Client: The target is the phage head closure protein from Oscillospiraceae, possibly just one domain of it.

Target sequence: MCDFDTPVKLIAVTVTGRDDIGNPIRKETVTAVWAQLKSITRAEFQAAGAIGLKPSMLVVVPEADYNSETLVELDDVRYTVYRTFLAGENRELYVIGKGGEADVSKGG

Starting minibinder: MSVEELFERYVKRMLRITYREERRALERAAEKGLSPYEELMKAREKLNRIHIREYRRFLREVNQ

A model of the two together, with the target as the first chain:
Amino acid sequence: MCDFDTPVKLIAVTVTGRDDIGNPIRKETVTAVWAQLKSITRAEFQAAGAIGLKPSMLVVVPEADYNSETLVELDDVRYTVYRTFLAGENRELYVIGKGGEADVSKGG
Amino acid sequence: MSVEELFERYVKRMLRITYREERRALERAAEKGLSPYEELMKAREKLNRIHIREYRRFLREVNQ
Repeated sequence: MCDFDTPVKLIAVTVTGRDDIGNPIRKETVTAVWAQLKSITRAEFQAAGAIGLKPSMLVVVPEADYNSETLVELDDVRYTVYRTFLAGENRELYVIGKGGEADVSKGG
Repeated sequence: MSVEELFERYVKRMLRITYREERRALERAAEKGLSPYEELMKAREKLNRIHIREYRRFLREVNQ
């Protein structure tokens, strides 16, 4: 099949509690995996655009390695997984980075 | 709650919905002898519509 030649970190964020004023206490679980990087298809650009997102890339990992992590770190840059798709034995992770969520970020 | 936290909540919700719809598509394919690939593509089309609905919910939360 395709080569899984790119090391990435899958990062799961869980809320482990709340502090005295109700702010969530977060824990990150980091798992290093081998991934394949691909370009975003035109169909996915269209689907993401309908909800105001600009995807950066497609990160493909074996389905067995994916545990619903919402962050992917590549070359010390973090991306948010906003969408996945099961493709055979692999999970396609569609990610956005800085700028890809710009309109949403300005909402705050 | 910050916009970033609201966005994270929206993303996690959509990921959960995605798994559920994919599971249902594969179950239908197995039960009815249909192509798993074709059923997953139908699920993806449905998920596109769900993403629009859930994104609008997220926007309402941001604008409260």

Consultant: Every structure here, and every gain, loss or tie, is computed rather than measured.

Client: What does Y19R+R56E do to the starting design?

Consultant: It comes out ahead in the prediction and becomes the best design so far. On the binder's first helix, Y19 lies against the target's Y66 and R91. Arginine instead forms a salt bridge with the target's E63 and a hydrogen bond with S68, despite sitting near the like-charged R91. Position 56, on the second helix, has no lasting contact either way. Y19R is the likelier cause, but the trial cannot separate the swaps. Both carry forward.

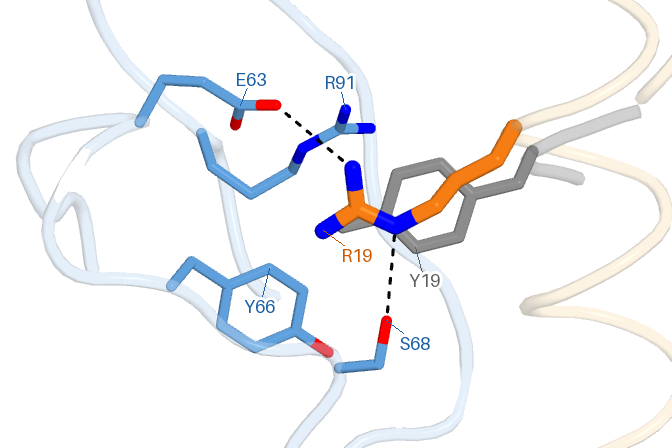
Y19R beside the target's E63, Y66, S68 and R91, with the old side chain gray, the new one orange and target residues blue. These views use one predicted model apiece and draw its polar contacts as dashes; the text counts only contacts that most of the models share.

Client: What about E22T, on the first helix?

Consultant: It falls far behind in the prediction. The binder's E22 rests against the target's L86, hydrogen-bonds to its backbone and forms a salt bridge with R91. Threonine is shorter and uncharged, so it probably cannot do these jobs together, and the binder can no longer be placed reliably.

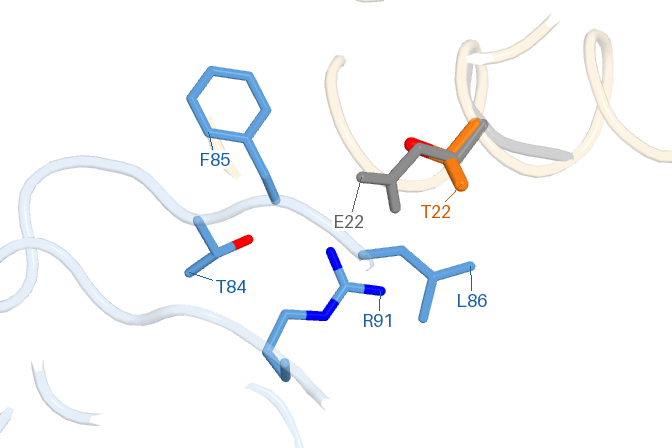
E22T laid onto the earlier design's pose, near the target's T84, F85, L86 and R91.

Client: And E22D?

Consultant: The prediction puts it far behind. Aspartate keeps the salt bridge with the target's R91 and the contact with L86, but loses the backbone hydrogen bond. Being one carbon shorter seems to matter even when the charge is preserved.

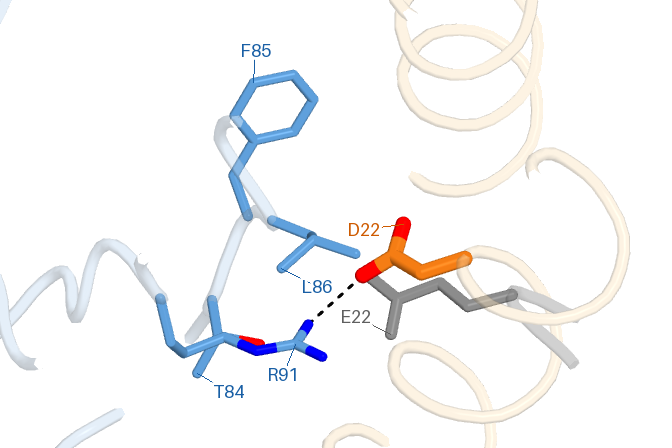
E22D with the target's T84, F85, L86 and R91.

Client: How does E22Q fare?

Consultant: It also comes out far behind, with no dependable pose. Glutamine has glutamate's length but no charge to pair with the target's R91. Taken with aspartate, this suggests the position needs both reach and negative charge.

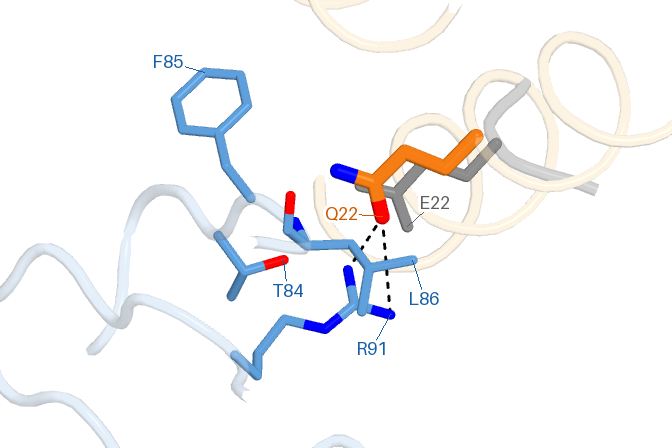
E22Q with the target's T84, F85, L86 and R91.

Client: What happens with E8F+N63T?

Consultant: The pair comes out behind in the prediction. On the first helix, E8 gives up its salt bridge with the target's R26, and phenylalanine settles against T70 and L71. Near the binder's end, N63 only grazes the target's G108, and threonine makes no lasting contact. The lost charge pair is the likelier cost, though neither swap is isolated.

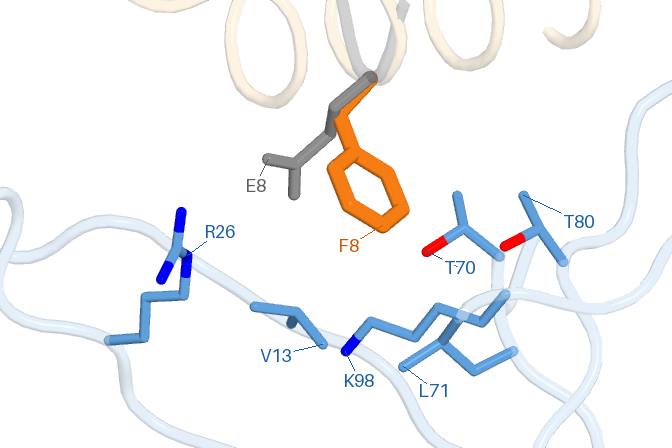
E8F with the target's V13, R26, T70, L71, T80 and K98.

Client: What does L15N do?

Consultant: It leaves the design behind in the prediction. L15, midway along the first helix, sits against the target's S68 and T84, whereas asparagine only brushes Y66 and T84. The binder's K12 also loses its hydrogen bond to the backbone of the target's V13. A small polar side chain apparently fills this spot less well.

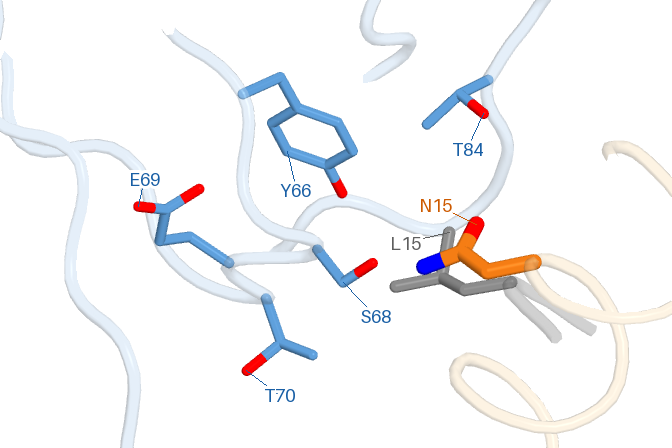
L15N with the target's Y66, S68, E69, T70 and T84.

Client: And L15H?

Consultant: This comes out behind too. Histidine merely skims the target's Y66 and T84, and the binder's K12 loses its hold on V13 and T70. A flat, polar ring seems a poor substitute for leucine's branched hydrocarbon.

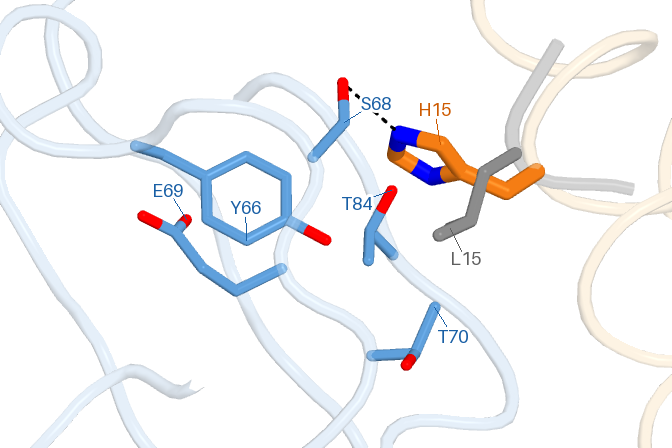
L15H with the target's Y66, S68, E69, T70 and T84.

Client: How about F7L+L15A?

Consultant: Together they land far behind in the prediction. The binder's F7, early in the first helix, lies against the target's T80, I96 and E101, while leucine hardly reaches E101. Alanine at 15 loses steady contact altogether. Both swaps remove nonpolar bulk from the interface, and either could account for much of the drop.

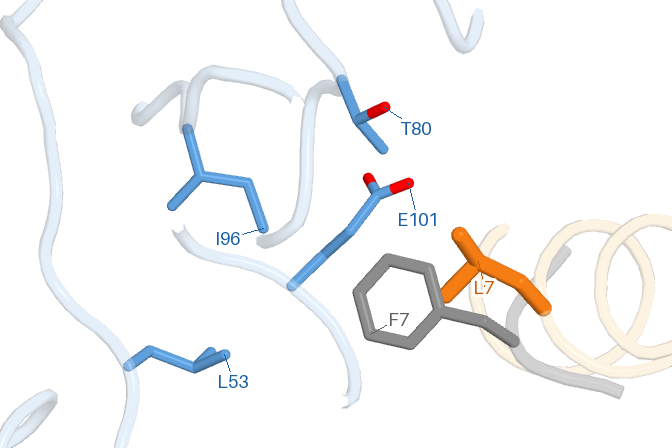
F7L with the target's L53, T80, I96 and E101.

Client: What comes of V11L+L40I?

Consultant: The prediction is about level, and neither swap is kept. On the first helix, position 11 trades the target's T70 for Y82. On the second, isoleucine at 40 fits more closely against the target's L86, but the binder's Y55 loses a hydrogen bond to the backbone of I51. These modest changes may be tolerated, or may cancel out.

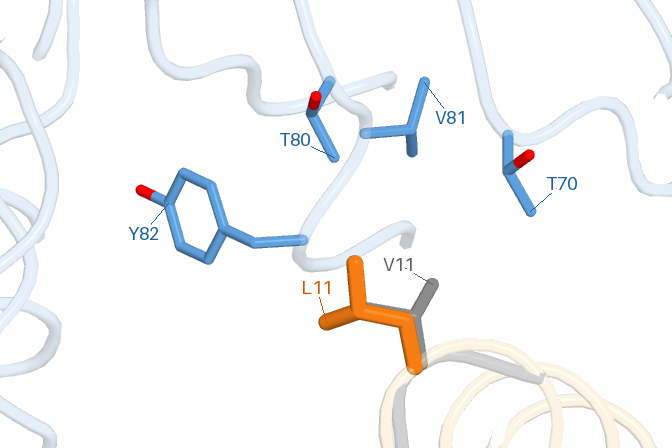
V11L with the target's T70, T80, V81 and Y82.

Client: What about E22I?

Consultant: It comes out far behind, and its placement is uncertain. Isoleucine could in principle lean on the target's L86, but it can neither hydrogen-bond to that backbone nor pair with R91. Nonpolar contact alone appears insufficient here.

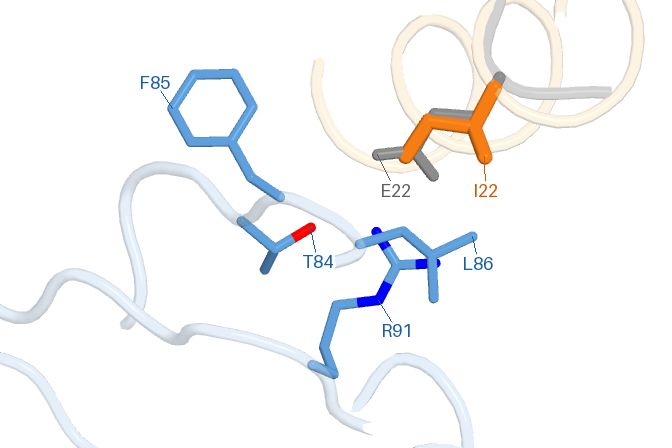
E22I laid onto the earlier design's pose, near the target's T84, F85, L86 and R91.

Client: How does E8K+L26M do?

Consultant: The prediction leaves it far behind. Lysine replaces the binder's salt bridge to the target's R26 with a like charge and finds no lasting partner. Further along the first helix, methionine loses L26's faint contact with the target's L86. Charge reversal is the more plausible cause, but L26M may contribute.

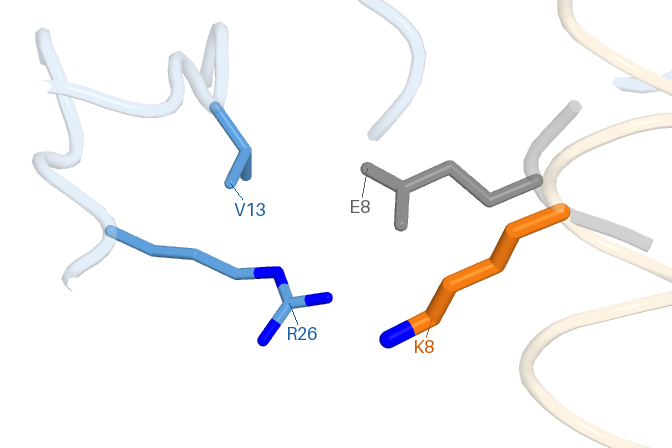
E8K with the target's V13 and R26.

Client: And L15P?

Consultant: It ends up far behind in the prediction. Proline loses leucine's contacts with the target's S68 and T84, and the binder's K12 comes away from T70. Proline also lacks the backbone hydrogen that a helix relies on, so it may distort the first helix.

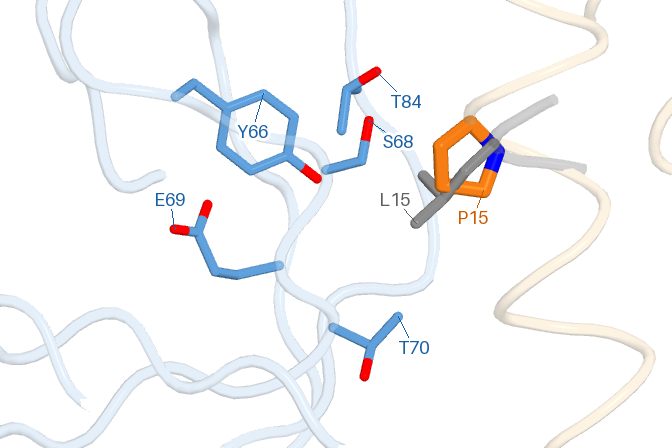
L15P with the target's Y66, S68, E69, T70 and T84.

Client: What does E54L do?

Consultant: It comes out ahead and joins the best design so far. Neither side chain at this second-helix position makes steady contact with the target. Elsewhere, the binder's M14, T18 and L40 settle against the target's R83, T84 and L86 respectively, while K12 lets go of V13 and T70. Leucine may influence how the helices sit together, but no direct contact explains the gain.

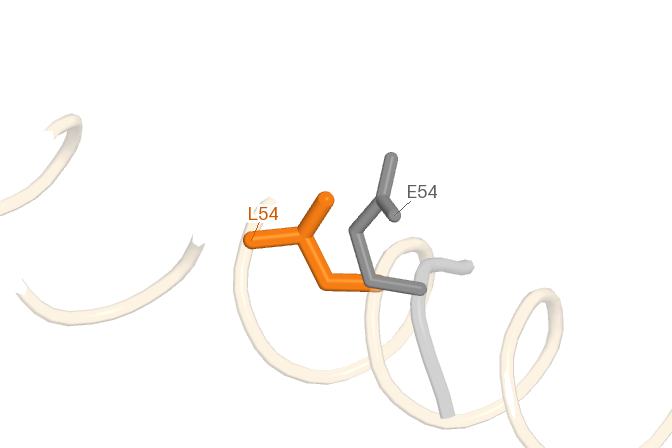
E54L, with no target residue close enough to be drawn.

Client: How about N48D?

Consultant: That drops far behind in the prediction. On the second helix, N48 hydrogen-bonds to the target's R83, and aspartate turns this into a salt bridge. However, the binder's M14, T18 and L40 lose their recently gained contacts, and its R44 ends up near the like-charged R83 while pairing with the target's E44. The wider rearrangement may cost more than the added charge pairs offer.

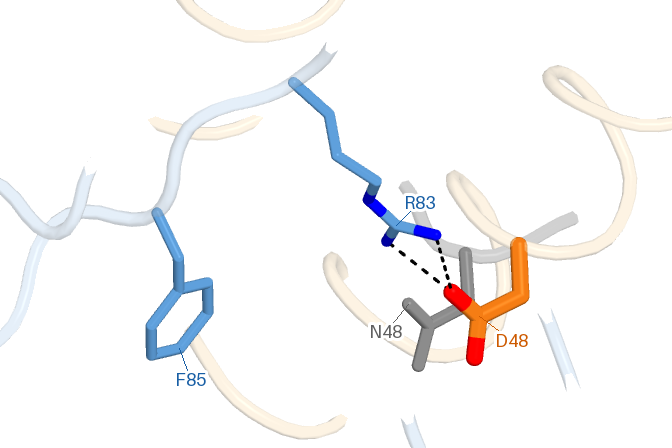
N48D with the target's R83 and F85.

Client: What happens with E5Y+H51E?

Consultant: It comes out roughly even and is not kept. Position 5, on the first helix, has no lasting contact either way. On the second, H51 lies against the target's R83 and F85, whereas glutamate forms salt bridges with R42 and R83 and a hydrogen bond with Y82. The pose shifts, costing the binder's R19 its bridge to E63 and E22 its bond to the L86 backbone. Gains and losses seem to balance.

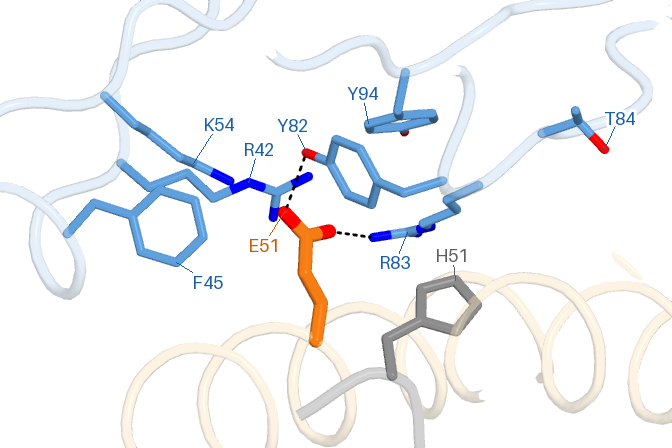
H51E with the target's R42, F45, K54, Y82, R83, T84 and Y94.

Client: And R44W+Y55I?

Consultant: The pair is far behind in the prediction, without a trustworthy pose. Both sit on the second helix, where R44 lies along the target's F85 and pairs with E92, and Y55 covers the target's I51 and L53. Tryptophan removes the charge and isoleucine shortens the reach, but their effects cannot be separated.

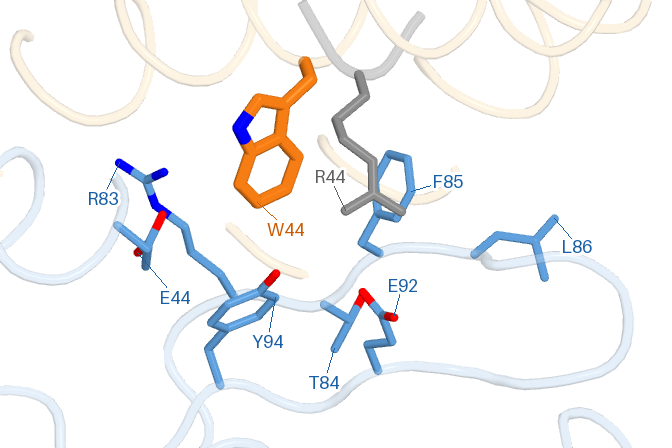
R44W with the target's E44, R83, T84, F85, L86, E92 and Y94.

Client: What about L15I?

Consultant: It comes out ahead, giving a new best design so far. In the design carrying E54L, L15 only grazes the target's Y66, S68, T70 and T84. Isoleucine nestles against S68 and T70, and the binder's V11 gains contact with V81. It keeps leucine's size and nonpolar character but branches nearer the backbone, which appears to fit better.

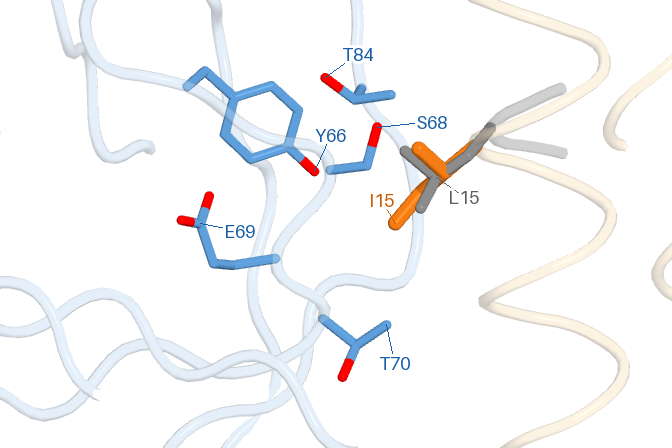
L15I with the target's Y66, S68, E69, T70 and T84.

Client: How does E5Y+E8L fare?

Consultant: The prediction places it behind. In the best design so far, the binder's E5 forms a salt bridge with the target's R18 and touches P24, while E8 pairs with R26. Tyrosine instead meets the target's V15, and leucine meets V13 and T70. These nonpolar contacts apparently fail to make up for the lost charge pairs, though neither swap can be blamed alone.

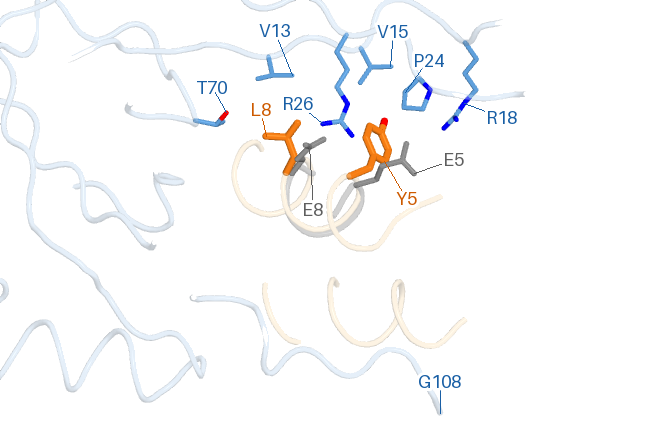
E5Y+E8L with the target's V13, V15, R18, P24, R26, T70 and G108.

Client: Which design is best overall?

Consultant: The one carrying L15I+Y19R+E54L+R56E. It comes out far ahead of the start in the prediction, with a confidently modelled interface.

Final sequence: MSVEELFERYVKRMIRITRREERRALERAAEKGLSPYEELMKAREKLNRIHIRLYERFLREVNQ

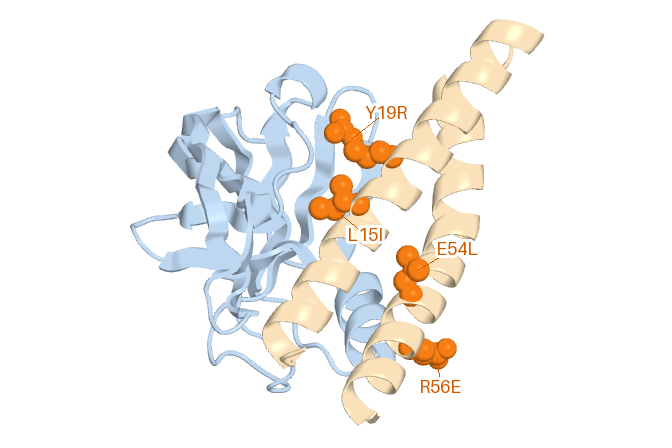
The whole final complex, with the target pale blue, the binder pale orange and side chains that differ from the start as orange spheres.

Client: What does this target want from a binder?

Consultant: The predictions most clearly favor glutamate at binder position 22, reaching both the target's R91 and the L86 backbone. At 15 they favor a branched, nonpolar side chain, with isoleucine against S68 and T70 the best of those tried. At 48 they prefer neutral asparagine to aspartate beside the target's R83. Leucine at 54 also helps, apparently indirectly.

Paired swaps give less certain support to glutamate at 8 facing the target's R26, arginine at 19 reaching E63 and S68, and arginine at 44 beside F85 and E92. The same goes for aromatic rings at 7 and 55, which meet the target's T80 and its I51 and L53 patch respectively.

The predictions argue against shortening or neutralizing E22, putting polar residues or proline at 15, and probably trading away the negative charge at 8. They also caution against judging a swap by one new salt bridge, since contacts across the rest of the interface can be lost along the way.